The target was an HPr family phosphocarrier protein from Schlesneria.

Target sequence: MSEPTVHRRKVTVVNEQGLHFRPCQLIALAVQQHQSSMIITRGSTRADAKSLLELLALAAEQGTDLELEASGPDAVDVLSEVSELFSRGFQTPNQSH

Starting antibody Fv, with heavy and light chains each numbered sequentially: VH: EVQLVQSGAEVKKPGASVKVSCKASGYTISDYNMYWVRQAPGQGLEWIGEIRPKFDFLNFNEKFKSRATLTVDTSTSTAYLELSSLRSEDTAVYYCARNGSDSYWGQGTLVTVSS VL: DIQMTQSPSSLSASVGDRVTITCKASQNILRRLAWFQQKPGKAPKGLIRSASTLYSGVPSRFSGSGSGTDFTLTISSLQPEDFATYYCQQSYLFQVTFGQGTKVEIK

Here is the predicted structure of the unmutated complex.
């Protein structure tokens, strides 16, 4: 058995409100729909991407750079989906306000 | 055993509203997303939206966003779809579903909209 | 919106035939694709999630493949109970879209 491969991607918070409640919901739900784990890092602060509270604690404002780390059988997929959420500023077609 | 049991058939006039219920058993309803899907006679499946109560999460197909309301009553383990301003083209079988690691569907509720 | 196009819209086949149904997405949806079976008058039944993972209790003659935009459902040896309509469903980025369906008729 080889060591689990950790995949990494840098993302930037582009939405005006930063990582407030709704973006953190979307991240956590997206990761929970995959079989891989993900850690999001701001500098020295690490958050389990399945944890809404830990994501909120990152307090990432617009313009903040973050690192996504994923490992598991669909790690590349979950990185791609979460990265796309970041690049779209967490705008989904039918989000509730 | 997970089961989703829906309310019975409804007949409505254009302009009315309908509220379809979906009673969940065998799991904690607030822990999973509940999908709502409809199928007009002789047609394919059309996604309406989803709700996850624990996350206070709602997500709708834009087509239905202004007319559809999704709620969950955790005390009765029942999800609800309310569709307002009904038109004849809303005639369909409406399904609730819990899809994810496992797939469970309600039996469907026929809603007929006719004058 | 992400469009899902199934091919063919209908087919007829004999018991024992290998049946292939395809689903094409208008953009990359990774492996965020599921397959459902529906018999007349019944609710849909999940067959496959994540492009290739069978739901529990689904016979092994069903298989799914693909990623990105092109996906395939295969029935390796068609059985009489496989008469049904089949739908693909994508769920990428919190957008959910069904294909238009493929009706499988057994000769």
């Amino acid at each position: 058995m080889s060591e689990p491969t950790v995949h990494r991607r840098k993302v930037t918070v582009v939405n005006e409100q930063g990582l407030h409640f709704r973006p953190c919901q979307l991240i956590a739900l997206a990761v929970q729909q995959h079989q891989s784990s993900m850690i999001i890092t701001r500098g020295s602060t690490r958050a389990d991407a399945k944890s809404l509270l830990e994501l909120l604690a990152l307090a990432a404002e617009q313009g903040t750079d973050l690192e996504l780390e994923a490992s598991g059988p669909d790690a590349v997929d979950v990185l791609s989906e979460v990265s796309e959420l970041f690049s779209r500023g967490f705008q989904t077609p039918n989000q509730s306000h | 055993e997970v089961q989703l049991v829906q309310s019975g058939a409804e007949v409505k006039k254009p302009g009315a509203s309908v509220k379809v219920s979906c009673k969940a058993s065998g799991y904690t309803i607030s822990d999973y997303n509940m999908y709502w899907v409809r199928q007009a006679p002789g047609q394919g499946l059309e996604w309406i939206g989803e709700i996850r109560p624990k996350f206070d999460f709602l997500n709708f197909n834009e087509k239905f966003k202004s007319r559809a309301t999704l709620t969950v009553d955790t005390s009765t383990s029942t999800a609800y779809l309310e569709l307002s301003s009904l038109r004849s083209e809303d005639t369909a079988v409406y399904y609730c579903a819990r899809n994810g690691s496992d797939s469970y569907w309600g039996q469907g509720t026929l809603v007929t909209v006719s004058s | 919106d992400i469009q899902m196009t199934q091919s063919p819209s209908s087919l007829s086949a004999s018991v024992g035939d290998r049946v292939t149904i395809t689903c094409k997405a208008s953009q990359n949806i990774l492996r965020r694709l599921a397959w459902f079976q529906q018999k007349p008058g019944k609710a849909p039944k999940g067959l496959i999630r994540s492009a290739s993972t069978l739901y529990s209790g689904v016979p092994s003659r069903f298989s799914g493949s693909g990623s990105g935009t092109d996906f395939t459902l295969t029935i390796s040896s068609l059985q009489p109970e496989d008469f049904a309509t089949y739908y693909c469903q994508q769920s990428y980025l919190f957008q959910v879209t069904f294909g238009q369906g493929t009706k499988v008729e057994i000769k």

All structures and binding effects were computed predictions, not experimental measurements.

## Trial 1: light F94M

One would expect the light F94M variant to bind the target far more weakly than the starting design. In CDR-L3, light F94 rested on a hydrophobic patch formed by the target's helical residues L26, L29, A30 and L85. Methionine reached only target L29 and A30, suggesting that a slender, flexible side chain filled the patch poorly. New contacts from heavy F55 and F57 did not compensate, and the starting design remained the running best.

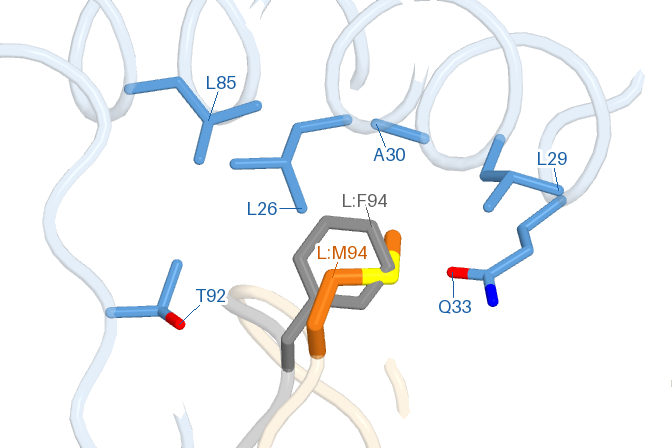
Light F94M near target L26, L29, A30 and L85, with the old side chain gray, the new one orange and target residues blue. Here and below, any dashes link polar atoms that lie close in one sampled model; the description keeps to bonds found in a majority of the models.

## Trial 2: light R32T

In the light R32T variant, the predicted interaction with the target was greatly weakened. Light R32, in CDR-L1, had formed a salt bridge with target E81 and both touched and hydrogen-bonded to target Q33. The variant could not be placed reliably, but short, uncharged threonine presumably could not do the same work. The swap was dropped.

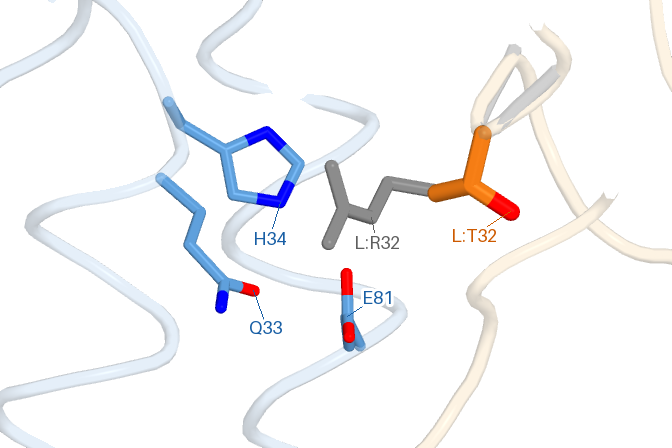
Light R32T, superimposed on the earlier design's pose, beside target Q33, H34 and E81.

## Trial 3: light R32K

For light R32K, computed binding was stronger than that of the running best. Lysine no longer lay against target Q33 as arginine had, but kept the hydrogen bond to it and the salt bridge to target E81. A long, positive side chain thus seemed to suit this site, although the contacts did not explain lysine's advantage. The swap was carried forward.

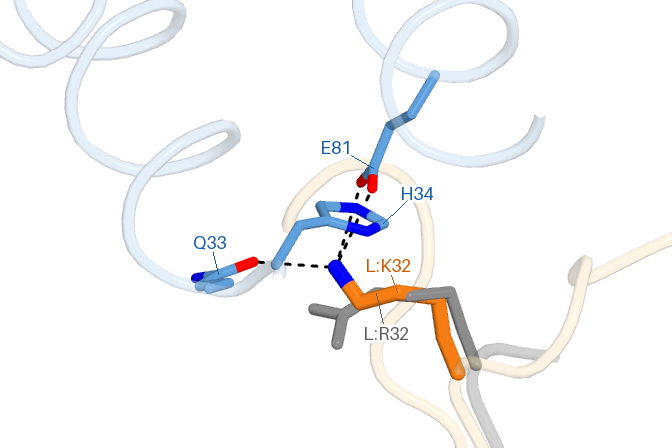
Light R32K beside target Q33, H34 and E81.

## Trial 4: heavy R52Y with light L30G, R31S and K32R

Calculations indicated that heavy R52Y combined with light L30G, R31S and K32R disfavored complex formation. In CDR-L1, light L30 had lain against target D77, S80 and E81, whereas glycine only grazed the aspartate. Light R31S reduced a salt bridge with target D77 to a hydrogen bond, and light K32R kept the bridge to target E81 but lost the hydrogen bond to target Q33. In CDR-H2, heavy Y52 preserved arginine's contacts with target L29 and Q32. The loosened CDR-L1 was a plausible cause, but no single swap could be blamed, and none was kept.

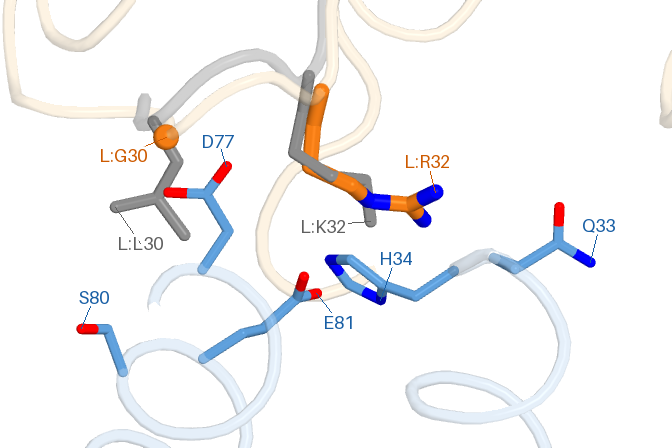
Light K32R and L30G with target Q33, H34, D77, S80 and E81.

## Trial 5: light F94M

With light F94M engineered into the binder, now carrying light K32, the target was predicted to find it a much looser partner. Methionine again gave up target L26 and L85, this time touching target Q33 alongside L29 and A30. Heavy F57 also slipped away from target R22, and light L30 from target D77. Poor filling of the patch remained a likely explanation, and phenylalanine stayed.

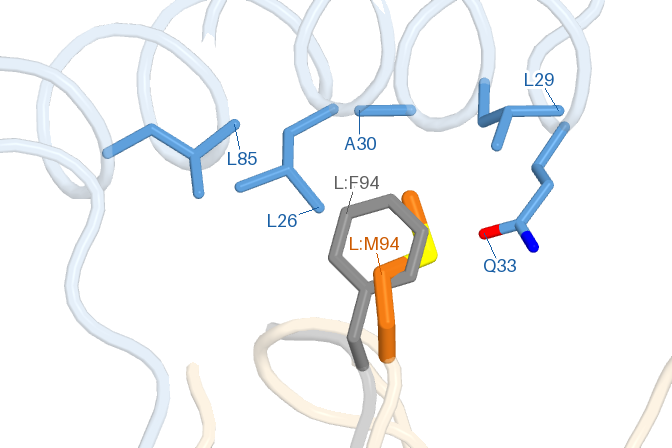
Light F94M among target L26, L29, A30, Q33 and L85.

## Trial 6: light L93H

Modeling suggested that, upon light L93H, the binder lost much of its affinity. The side chain of light L93, in CDR-L3, had nestled against target E84, L85 and R88 while its backbone hydrogen-bonded to target E81. No dependable pose emerged for the variant, so it could only be inferred that a rigid, polar ring fitted this helical surface less well. Leucine was retained.

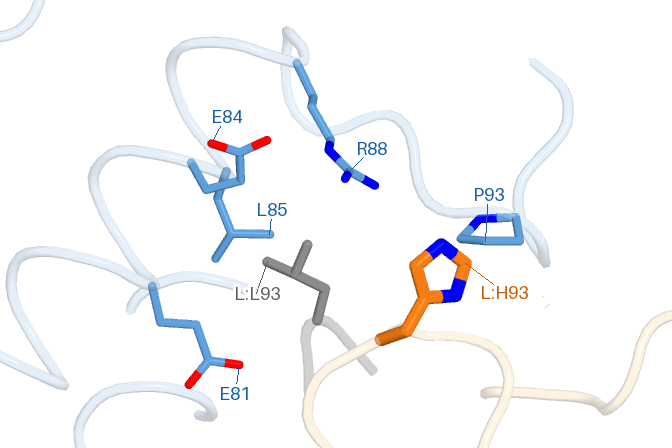
Light L93H, overlaid on the earlier design's pose, with target E81, E84, L85, R88 and P93.

## Trial 7: light F94Y

One would expect the light F94Y variant to bind far more weakly than the running best. Tyrosine still touched target L26 and L29, reached T92, and gained hydrogen bonds, including to the backbone of target L26 and A30. However, it no longer packed against target A30 and L85, and light L93 lost its backbone bond to target E81. Accommodating a hydroxyl in this hydrophobic patch probably cost more than the new bonds repaid. The swap was rejected.

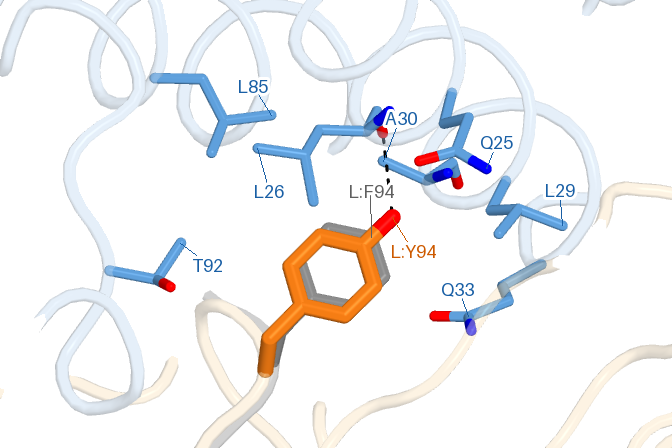
Light F94Y among target L26, L29, A30, L85 and T92.

## Trial 8: heavy R52Y and L58F with light L30R and F94G

In the variant combining heavy R52Y and L58F with light L30R and F94G, the modeled interaction was greatly weakened. Without a trustworthy pose, the fate of the old contacts, including the backbone bond from heavy L58 in CDR-H2 to target R22, was unknown. Glycine at light 94 would leave the hydrophobic patch uncovered, and arginine at light 30 would replace a nonpolar contact residue with a charged one. The effects could not be separated, and all were discarded.

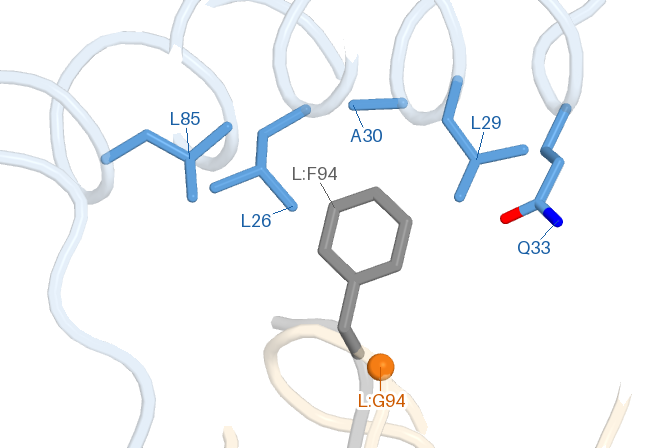
Light F94G near target L26, L29, A30, Q33 and L85.

## Trial 9: light L30Q

For light L30Q, predicted binding was far weaker than that of the running best. Leucine had spanned target D77, S80 and E81, but glutamine touched only the serine. Even acidic residues offer nonpolar carbon atoms along their side chains, and leucine probably covered these better than a polar amide could. The swap was not kept.

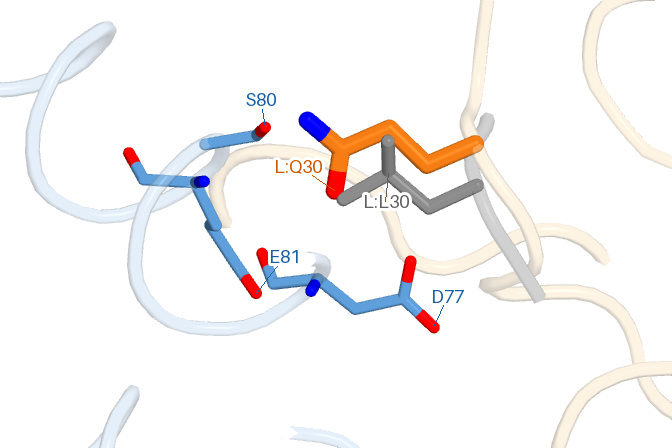
Light L30Q beside target D77, S80 and E81.

## Trial 10: light L30G

Calculations indicated that light L30G alone strongly disfavored complex formation. With no side chain, this position lost its hold on target D77, S80 and E81 and made no lasting contact. Glycine may also have made the loop more flexible. The contacts did not explain why the combination in trial 4 had suffered less. Leucine stayed.

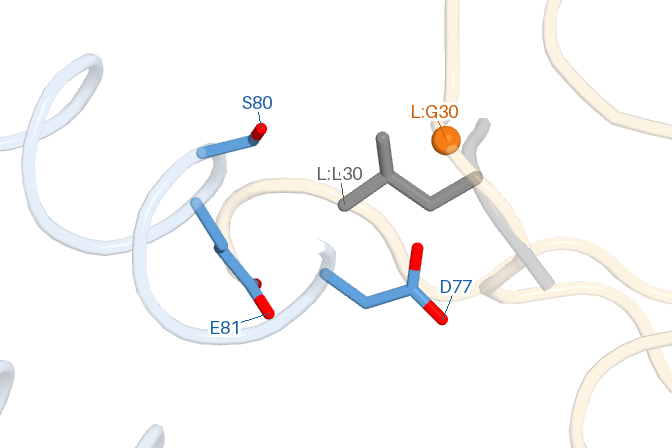
Light L30G beside target D77, S80 and E81.

## Trial 11: light L30Y

With light L30Y introduced, the target was expected to find the binder a much looser partner. Tyrosine reached target D77 and S80 but missed E81, and extra contacts from light R31 and K32 did not make up the difference. As polar, tiny and bulky replacements had all fared badly, leucine's shape and nonpolar character both appeared to matter. The running best was unchanged.

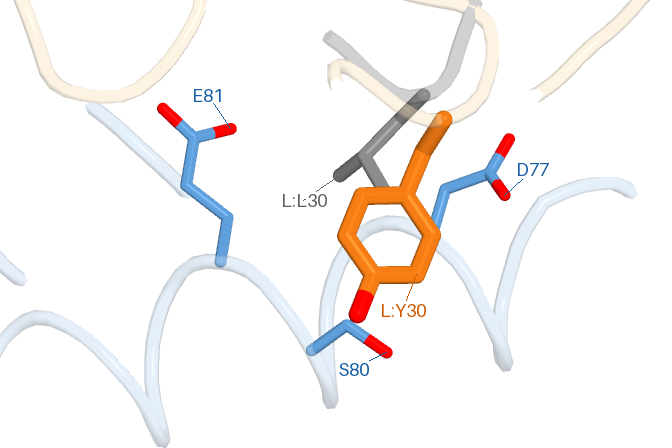
Light L30Y beside target D77, S80 and E81.

## Trial 12: heavy R52Y

Modeling suggested that, upon heavy R52Y alone, the binder gained affinity. Like arginine, tyrosine leaned on target L29 and hydrogen-bonded to target Q32, while nearby heavy D56 gained a contact with target F21. A stiffer, uncharged ring may have served the same role at lower cost. The swap joined the running best, its benefit apparently having been masked by its companions in trials 4 and 8.

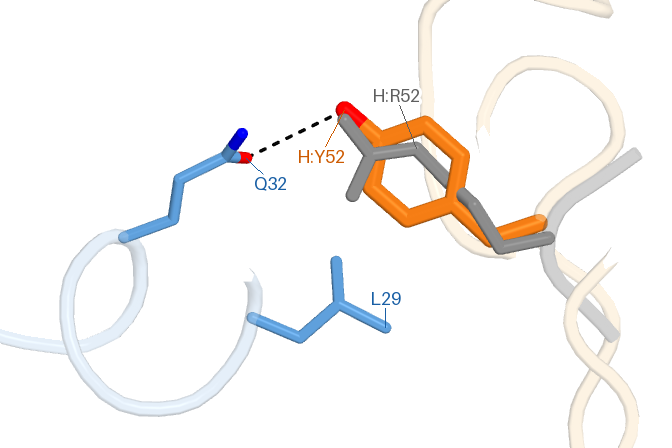
Heavy R52Y beside target L29 and Q32.

## Trial 13: heavy F57Y

One would expect the heavy F57Y variant to bind more weakly than the running best. In CDR-H2, heavy F57 had covered target R22, Q25, L26 and L29, of which tyrosine kept only Q25 and L29. Heavy L58 also lost its backbone bond to target R22, and heavy D56 its contact with target F21. The added hydroxyl seemed to displace the ring and its neighbors, and phenylalanine was retained.

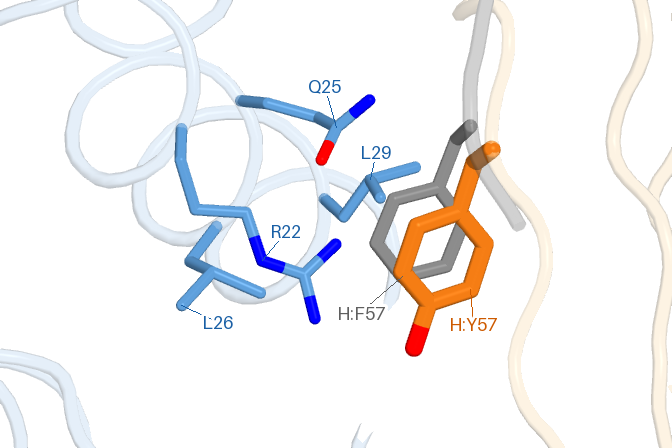
Heavy F57Y with target R22, Q25, L26 and L29.

## Trial 14: heavy N33L and K54G with light F94I and Q95S

In the variant combining heavy N33L and K54G with light F94I and Q95S, the predicted interaction was strengthened. Light I94 gave up target L85 but, unlike methionine, held L26 along with L29 and A30, suggesting that a branched hydrophobic residue could stand in for the ring. Next to it, light Q95S shifted contact from N94 to P93 in a target loop. Target P93 also gained a backbone-to-backbone hydrogen bond with light D1 and a contact with light I2, while light Y92 reached target E84.

Neither heavy position had made steady contact before. Now heavy L33, in CDR-H1, just brushed target Q33, and heavy G54, in CDR-H2, remained apart. Heavy D56 lost its contact with target F21. All four swaps were carried forward, though none could be credited individually.

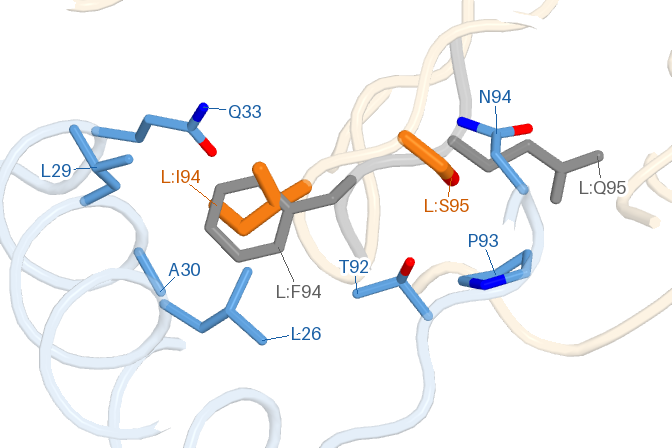
Light F94I and Q95S with target L26, L29, A30, P93 and N94.

## Trial 15: heavy F57H

For heavy F57H, computed binding was far weaker than that of the running best. Histidine hydrogen-bonded to target R22 but packed only against target L29, giving up Q25 and L26. Heavy F55 also lost contact with target L52, and light D1 its bond to target P93. A smaller, polar ring apparently could not replace phenylalanine's broad nonpolar face, and the swap was dropped.

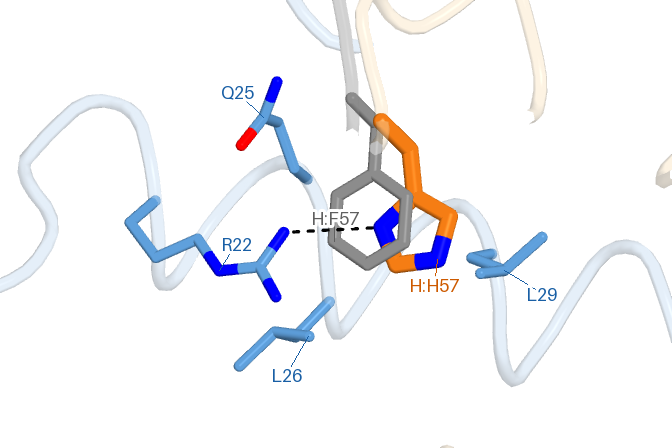
Heavy F57H with target R22, Q25, L26 and L29.

## What the predictions favored

The best design came from trial 14 and was predicted to bind far better than the start. It carried heavy N33L, R52Y and K54G with light R32K, F94I and Q95S.

Final sequence: VH: EVQLVQSGAEVKKPGASVKVSCKASGYTISDYLMYWVRQAPGQGLEWIGEIYPGFDFLNFNEKFKSRATLTVDTSTSTAYLELSSLRSEDTAVYYCARNGSDSYWGQGTLVTVSS VL: DIQMTQSPSSLSASVGDRVTITCKASQNILRKLAWFQQKPGKAPKGLIRSASTLYSGVPSRFSGSGSGTDFTLTISSLQPEDFATYYCQQSYLISVTFGQGTKVEIK

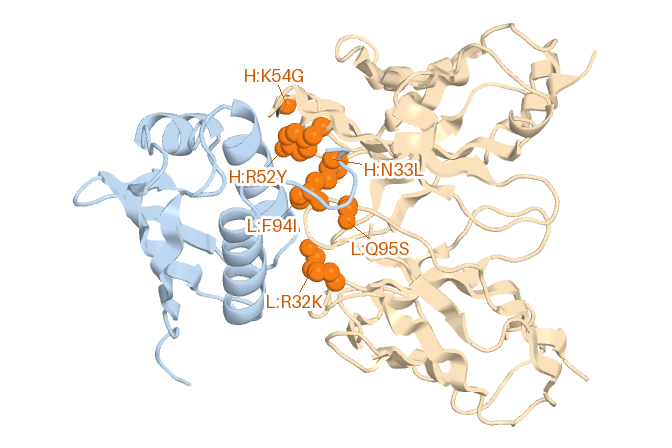
The final complex, with the target pale blue, the binder pale orange and side chains that differ from the start as orange spheres.

The predictions favored nonpolar cover for the target helix around L26, L29 and A30: phenylalanine at heavy 57, and phenylalanine or isoleucine at light 94, the latter tested only in combination. Tyrosine was preferred to arginine at heavy 52, beside target L29. Backbone hydrogen bonds from heavy F55, D56 and L58 secured target Q25 and R22.

Along the target's acidic helix, they favored leucine at light 30 and 93, and a positive charge at light 32, preferably lysine, paired with target E81. Light D1, I2 and S95 met the target loop at P93, though their separate contributions were untested.

The swaps to avoid were methionine or tyrosine at light 94, tyrosine or histidine at heavy 57, histidine at light 93, threonine at light 32, and glutamine, glycine or tyrosine at light 30. In these models, new hydrogen bonds did not repay the loss of well-fitted nonpolar contact.